The target is a DUF5133 domain-containing protein from Streptomyces: MLMAHPSVLRELIDRYETLRRLCASAGGVHERRRMDDVTYTLCVTTGTREIEAALRAAQRQLTGTLPEGGGPALRV

The starting binder is a nanobody, numbered sequentially along its chain: EVQLVESGGGLVQPGGSLRLSCAASGFTISSTAMSWVRQAPGKGLEWIGRIFTDGSTDYNPSLKSLVTISRDNSKNTLYLQMNSLRAEDTATYYCATFLPNPDTGRKRVYWGQGTTVTVSS

Co-folded model of the target and the binder:
């Protein structure tokens, strides 16, 4: 059973983006810790070492539900 | 330098129990959250759970009744107790932690090499 169900991955990405924006504008110690927690969770769920790699892996897994290469299916 | 070494894997019969160890060096395990993750052959990673700095734990709901994470701070070692093992629990088990990369100062995940558990009659 894959740990990274698409709905869980989507929720984690959304939470990361929300916290990133909060930390950039006025985030305190509490927001920074929540940011670290979600970053860590994304990394361990995707088997990666850093947030940039984790986001790419999560997005790749989410888009893996689209039709294979160049087909007539909806893109992007 | 941060290093994590898992041990305690091996062959176990269905219904059996096993305790895995993760010996940490280069940091104090009580200073950071620690996680267990597994990967069955041909499958993706499955998060098992984590222990926070205050000793509280959080588990994958699918595994909560089967696993217990603990640590021994005096030995700088993290443990995973597994019970009622089934063939589906056959996997490589990894411990992981999130700490600053000394080269960049940014936090990254450090992974152990893994220890393999095979559940088979």
């Amino acid at each position: 059973m894959l740990m990274a169900h698409p709905s869980v991955l989507r929720e984690l990405i959304d939470r990361y983006e929300t916290l990133r924006r909060l930390c950039a504008s006025a985030g305190g110690v509490h927001e920074r810790r929540r940011m670290d927690d979600v970053t860590y969770t994304l990394c361990v769920t995707t088997g990666t070492r850093e947030i940039e790699a984790a986001l790419r892996a999560a997005q790749r897994q989410l888009t893996g539900t689209l039709p294979e290469g160049g087909g007539p299916a909806l893109r992007v | 330098e941060v290093q994590l070494v898992e041990s305690g894997g091996g062959l176990v019969q269905p219904g059996g129990s096993l305790r895995l160890s993760c010996a940490a060096s280069g940091f104090t395990i009580s200073s950071t959250a620690m996680s267990w993750v597994r990967q069955a052959p041909g499958k993706g990673l499955e998060w098992i759970g984590r222990i926070f700095t205050d000793g509280s734990t959080d588990y994958n709901p699918s595994l909560k009744s089967l696993v217990t994470i603990s640590r021994d701070n005096s030995k700088n070692t993290l443990y995973l107790q597994m019970n009622s093992l089934r063939a589906e629990d056959t996997a490589t088990y990894y411990c992981a932690t999130f700490l600053p990369n000394p080269d960049t100062g940014r936090k990254r995940v450090y992974w152990g090499q893994g220890t393999t558990v095979t559940v088979s009659s």

All structures here are computed, and each effect reflects how a prediction model rates the interface rather than any measurement.

The first trial makes two edits in the binder's CDR3 loop, F98→S and R106→G, and the variant is predicted to bind worse. It gives up an aromatic ring and a positive charge together, so neither loss can be singled out. The model cannot place either design reliably on the target. The starting binder remains the reference, meaning the best design so far, on which each new trial is built.

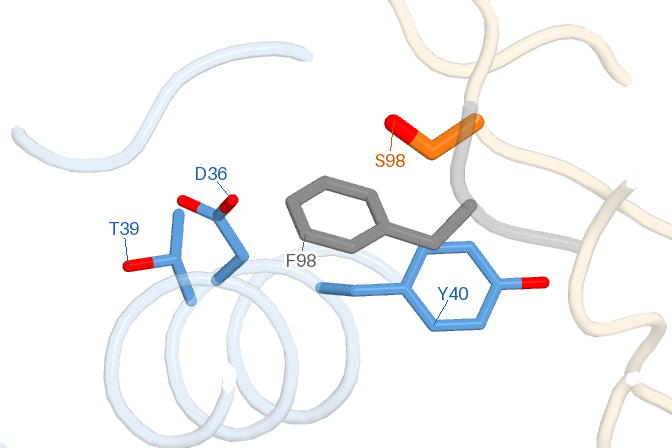
Binder edit F98→S is shown with target D36, T39 and Y40, with the old side chain gray, the new one orange and target residues blue. Throughout, dashed lines are the polar contacts of just the one model drawn; only those that persist from model to model count as bonds in the text.

Trial 2 combines S35→F in CDR1 with F98→Y and is less likely to bind, by the model. Tyrosine only adds a hydroxyl to the ring at 98, whereas phenylalanine is much bulkier than the serine at 35. Either could be responsible, and there is no dependable pose to inspect.

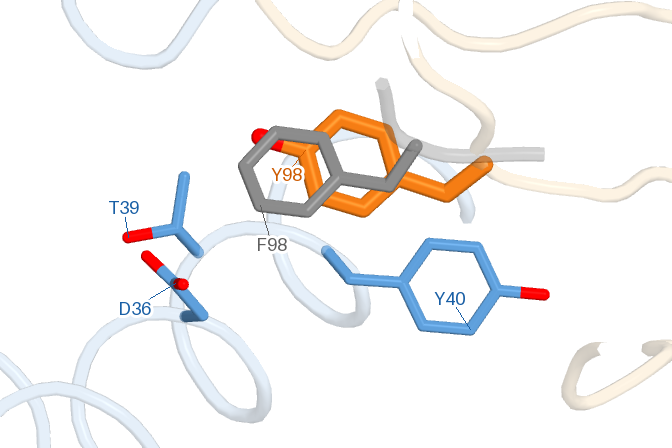
Binder edit F98→Y is shown with target D36, T39 and Y40.

Trial 3, A96→M at the base of CDR3, is predicted to bind worse. A methyl group gives way to a long, flexible side chain that may be hard to accommodate, though the binder's placement is too uncertain to confirm this.

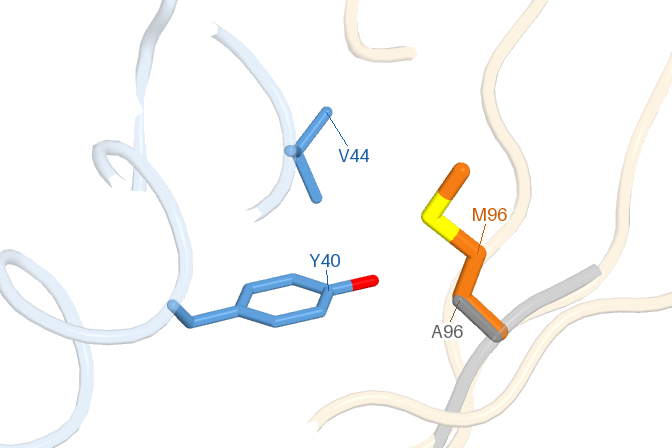
Binder edit A96→M appears with target Y40 and V44, with the old binder laid onto the new pose.

In trial 4, F98→G makes binding less likely, by the model. Glycine removes the side chain and loosens the backbone, either of which might unsettle the loop. No trustworthy contacts are available to explain the result.

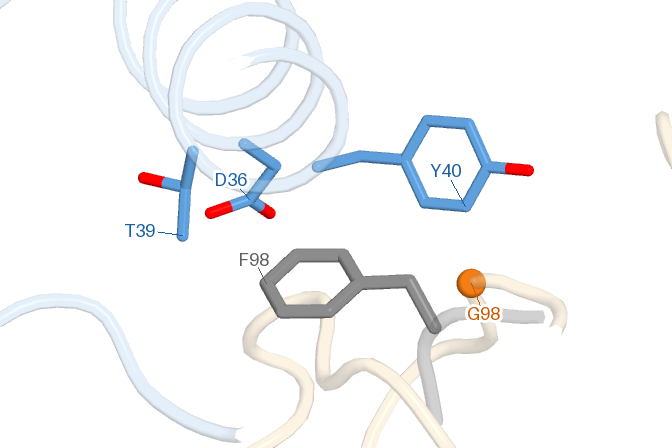
Binder edit F98→G is shown with target D36, T39 and Y40.

Trial 5 makes the edit F98→M, and predicted binding is worse. Methionine is hydrophobic like phenylalanine, which suggests that hydrophobicity alone is not enough here. The pose is still unresolved, and the starting binder stays the reference.

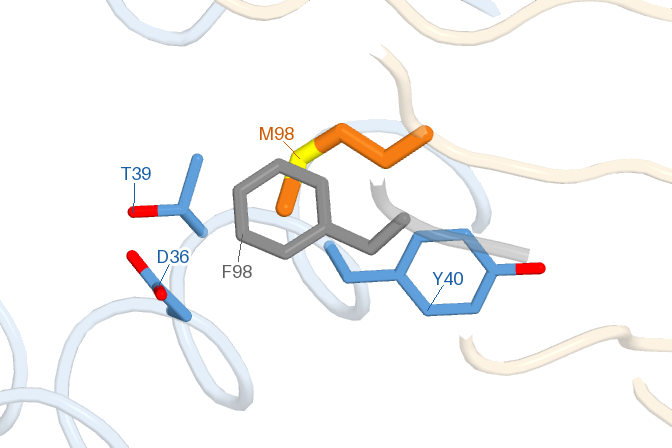
Binder edit F98→M is shown with target D36, T39 and Y40.

Trial 6, A33→R in CDR1, is predicted to bind better. The model now settles on a pose, in which binder R33 forms a salt bridge with target D37 and rests against target Y40, both on a helix. Arginine plausibly suits this spot because its charged tip can pair with the carboxylate while its long side chain lies against the ring, and alanine has neither the charge nor the reach. This design becomes the reference.

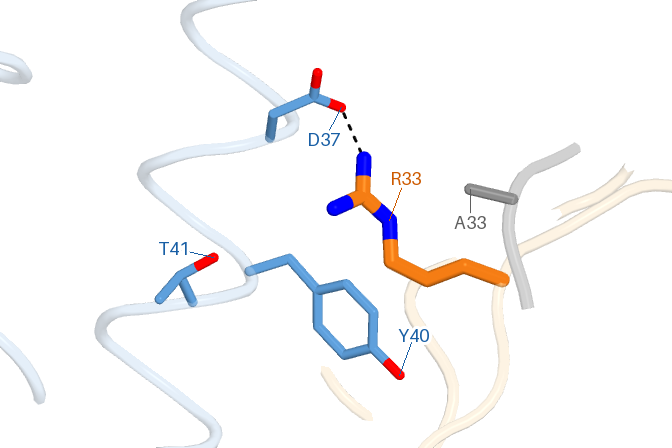
Binder edit A33→R is shown with target D37, Y40 and T41.

With F98→W in trial 7, predicted binding is about the same. In the reference, binder F98 lies against target D36, T39 and Y40. Tryptophan keeps these contacts and adds a hydrogen bond to D36, while binder R33 gains a salt bridge to the same aspartate. Extra contacts do not always bring a better prediction, and F98 stays.

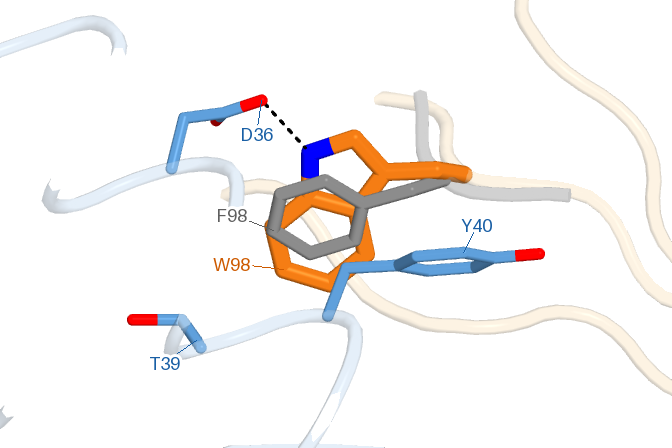
Binder edit F98→W is shown with target D36, T39 and Y40.

Trial 8 pairs F98→E with R106→K and is far less likely to bind, by the model. The reference has F98 against the target helix and R106 in a salt bridge with target E52, but the variant can no longer be placed reliably. Glutamate near target D36 may be repelled, and lysine keeps arginine's charge without its reach or geometry. The trial cannot separate these possibilities.

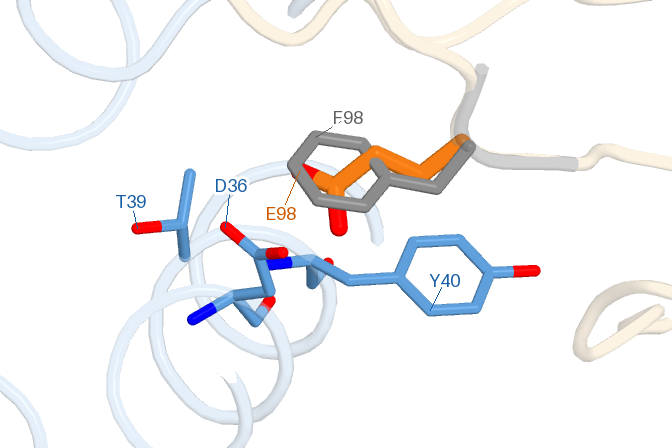
Binder edit F98→E appears with target D36, T39 and Y40, with the variant laid onto the earlier design's pose.

Trial 9 makes F98→I alone, and the design is predicted to bind far worse. The pose that held the ring against target D36, T39 and Y40 gives way to an uncertain one. Isoleucine is hydrophobic but branches close to the backbone, so shape seems to matter at this position.

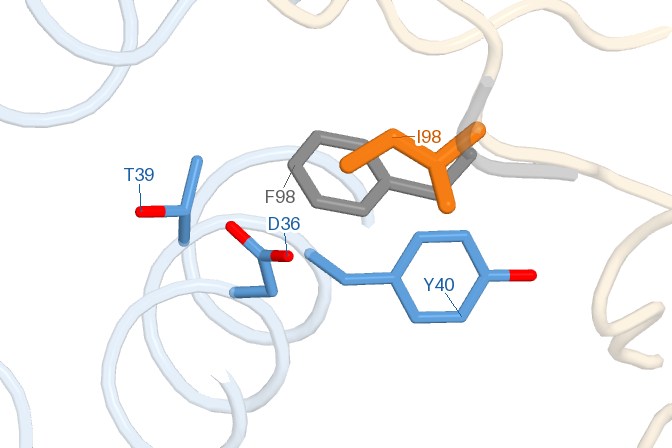
Binder edit F98→I is shown with target D36, T39 and Y40.

In trial 10, M34→S in CDR1 and F52→E in CDR2 together make binding more likely, by the model. The contacts do not explain why: binder residue 34 only grazes target Y40 before and after, and binder residue 52 has no consistent partner in either form. Neither edit can take the credit from this trial alone, and both join R33 in the reference.

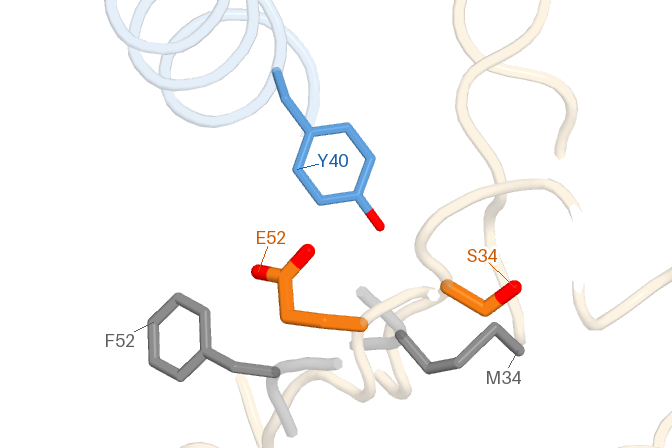
Binder edits M34→S and F52→E are shown with target Y40.

Trial 11 applies F98→W to this reference, and the result is predicted to bind better. Like phenylalanine, tryptophan covers target D36, T39 and Y40, but it also forms a hydrogen bond to D36, for which its indole NH is a natural donor. Elsewhere, binder framework residue L45 comes into contact with target T46. The same edit made no clear difference in trial 7, so its value appears to depend on the surrounding sequence. W98 is carried forward.

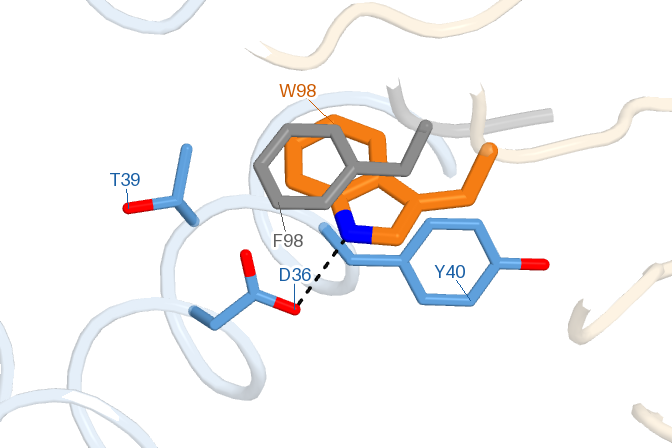
Binder edit F98→W is shown with target D36, T39 and Y40.

Trial 12, R50→S in CDR2, leaves predicted binding essentially unchanged. Binder R50 only brushes target Y40 and T41, and serine retains a faint contact with Y40. This arginine makes no salt bridge with the target, which may be why its charge is dispensable. With nothing gained, the reference keeps R50.

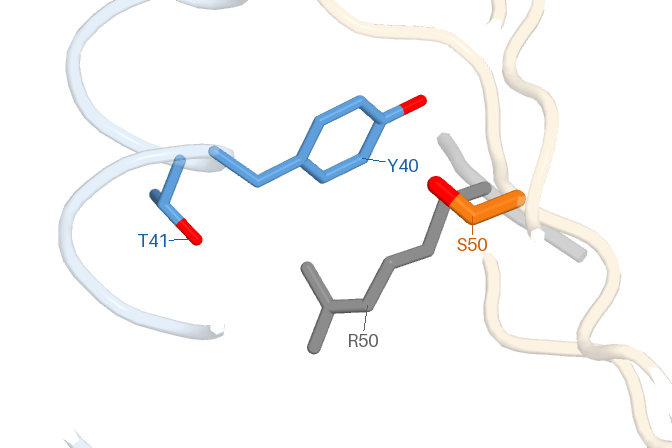
Binder edit R50→S is shown with target Y40 and T41.

Trial 13 restores a starting residue through S34→M and is predicted to bind worse. Because binder E52 stays in place, this isolates position 34 and shows that serine is favored over methionine in this background. Both make only glancing contact with target Y40. This position usually faces a nanobody's core, so the effect may be indirect, perhaps through how CDR1 presents the neighboring R33.

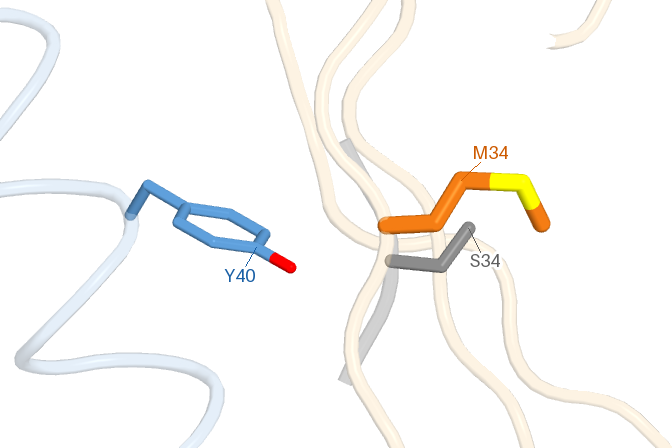
Binder edit S34→M is shown with target Y40.

After R33→M in trial 14, the design is less likely to bind, by the model. Methionine still leans on target Y40 but cannot form the salt bridge with target D37, and the contact between binder L45 and target T46 also disappears. Since both alanine and methionine fare worse than arginine, the charge pairing probably supplies something that length and nonpolar contact cannot.

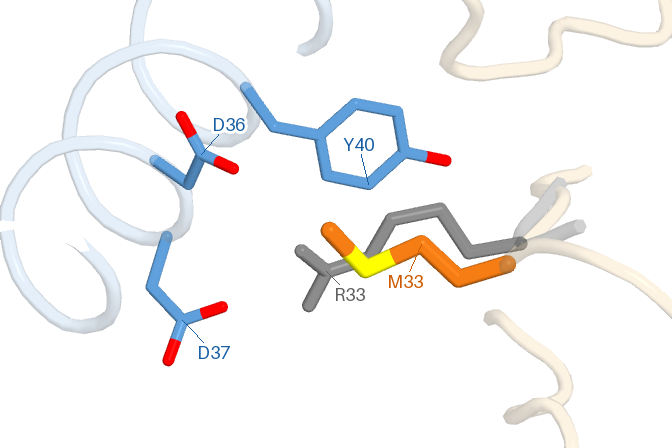
Binder edit R33→M is shown with target D36, D37 and Y40.

Trial 15 introduces S34→I and is predicted to bind about as well as the reference. Isoleucine, like serine, only skims target Y40, while binder framework residue E46 picks up a contact with target M3. Position 34 evidently need not be tiny or polar, so methionine's drawback may lie in its longer reach. S34 is retained.

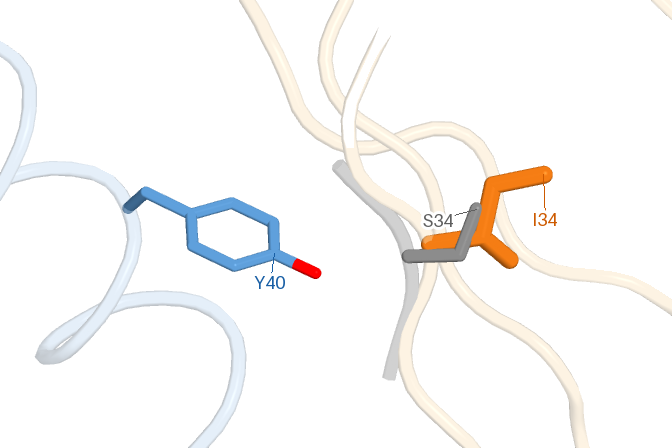
Binder edit S34→I is shown with target Y40.

Trial 16, T97→E in CDR3, is predicted to bind worse. Threonine's light contact with target Y40 is lost, glutamate finds no stable partner, and the pose shifts. Binder L45 and Y94 now meet target L74, and binder E46 meets target M3, but these framework contacts do not make up the difference. A longer, charged side chain may disturb the way the loop sits, and the reference keeps T97.

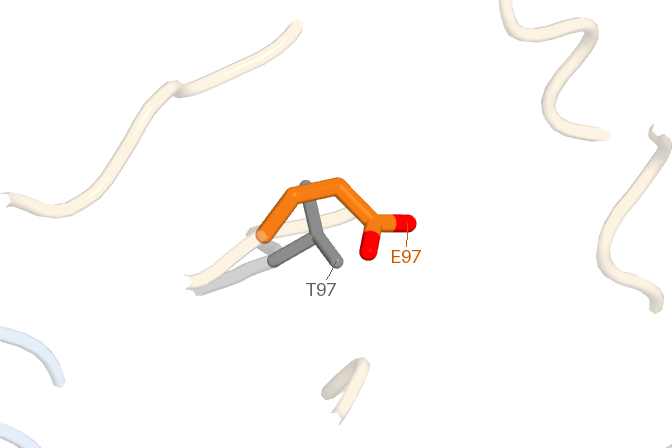
Binder edit T97→E is shown with no target residue near enough to draw.

In trial 17, W98→P leaves the design about as likely to bind, by the model. Proline stays against target Y40 but loses the hydrogen bond to D36 and the packing with D36 and T39, so the contacts do not explain the tolerance. Its rigid ring may compensate by holding CDR3 in a suitable shape. An aromatic residue is therefore not essential in this background, although the reference keeps W98.

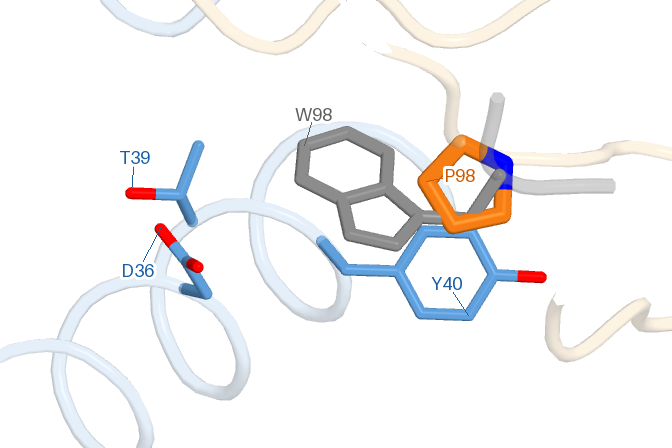
Binder edit W98→P is shown with target D36, T39 and Y40.

The best design overall carries A33→R, M34→S, F52→E and F98→W. It is predicted to bind far better than the start, with moderate confidence in the modelled interface. Its sequence is: EVQLVESGGGLVQPGGSLRLSCAASGFTISSTRSSWVRQAPGKGLEWIGRIETDGSTDYNPSLKSLVTISRDNSKNTLYLQMNSLRAEDTATYYCATWLPNPDTGRKRVYWGQGTTVTVSS

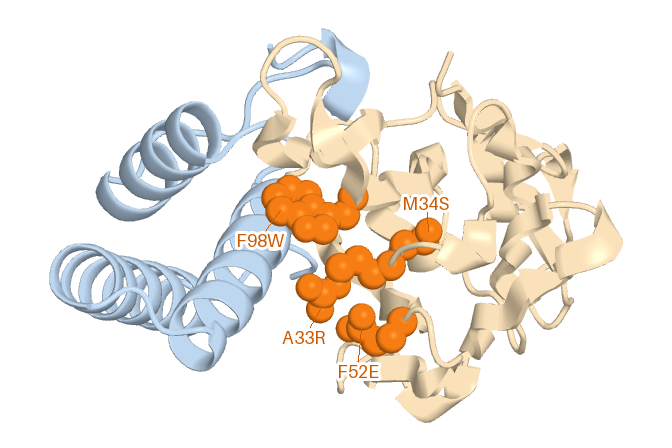
The whole final complex is shown with the target pale blue, the binder pale orange and the side chains that differ from the start as orange spheres.

For this target, the predictions favor a binder that surrounds Y40 and offers polar partners to the nearby D36 and D37. The clearest preference is for arginine at binder position 33, which pairs with D37 while lying against Y40. At binder position 98, tryptophan provides broad contact with the helix and a hydrogen bond to D36, though proline does about as well in the final background. Binder position 34 accepts serine or isoleucine, position 50 does not need its charge, and the contribution of binder E52 is never isolated.

The rest of the modelled interface involves residues that are never edited on their own, so their preferences are less certain. Binder S35 hydrogen-bonds to target Y40, and binder R106 forms a salt bridge with target E52. Binder V109 sits against target Y40 and C43 and pairs its backbone with that of target R49, which binder R108 also contacts despite their like charges. From the binder's framework, W111 covers target V44, G47 and P72 and hydrogen-bonds to the backbone of T48, while binder L45, E46 and Y94 add further packing.

The predictions argue against an uncharged alanine or methionine at binder position 33, methionine at 34 or 96, and glutamate at 97. At 98 they disfavor glycine, methionine and especially isoleucine, while serine, tyrosine and glutamate are suspect only from paired edits. What they favor most is a positive charge facing target D37, together with a suitably shaped ring against target Y40.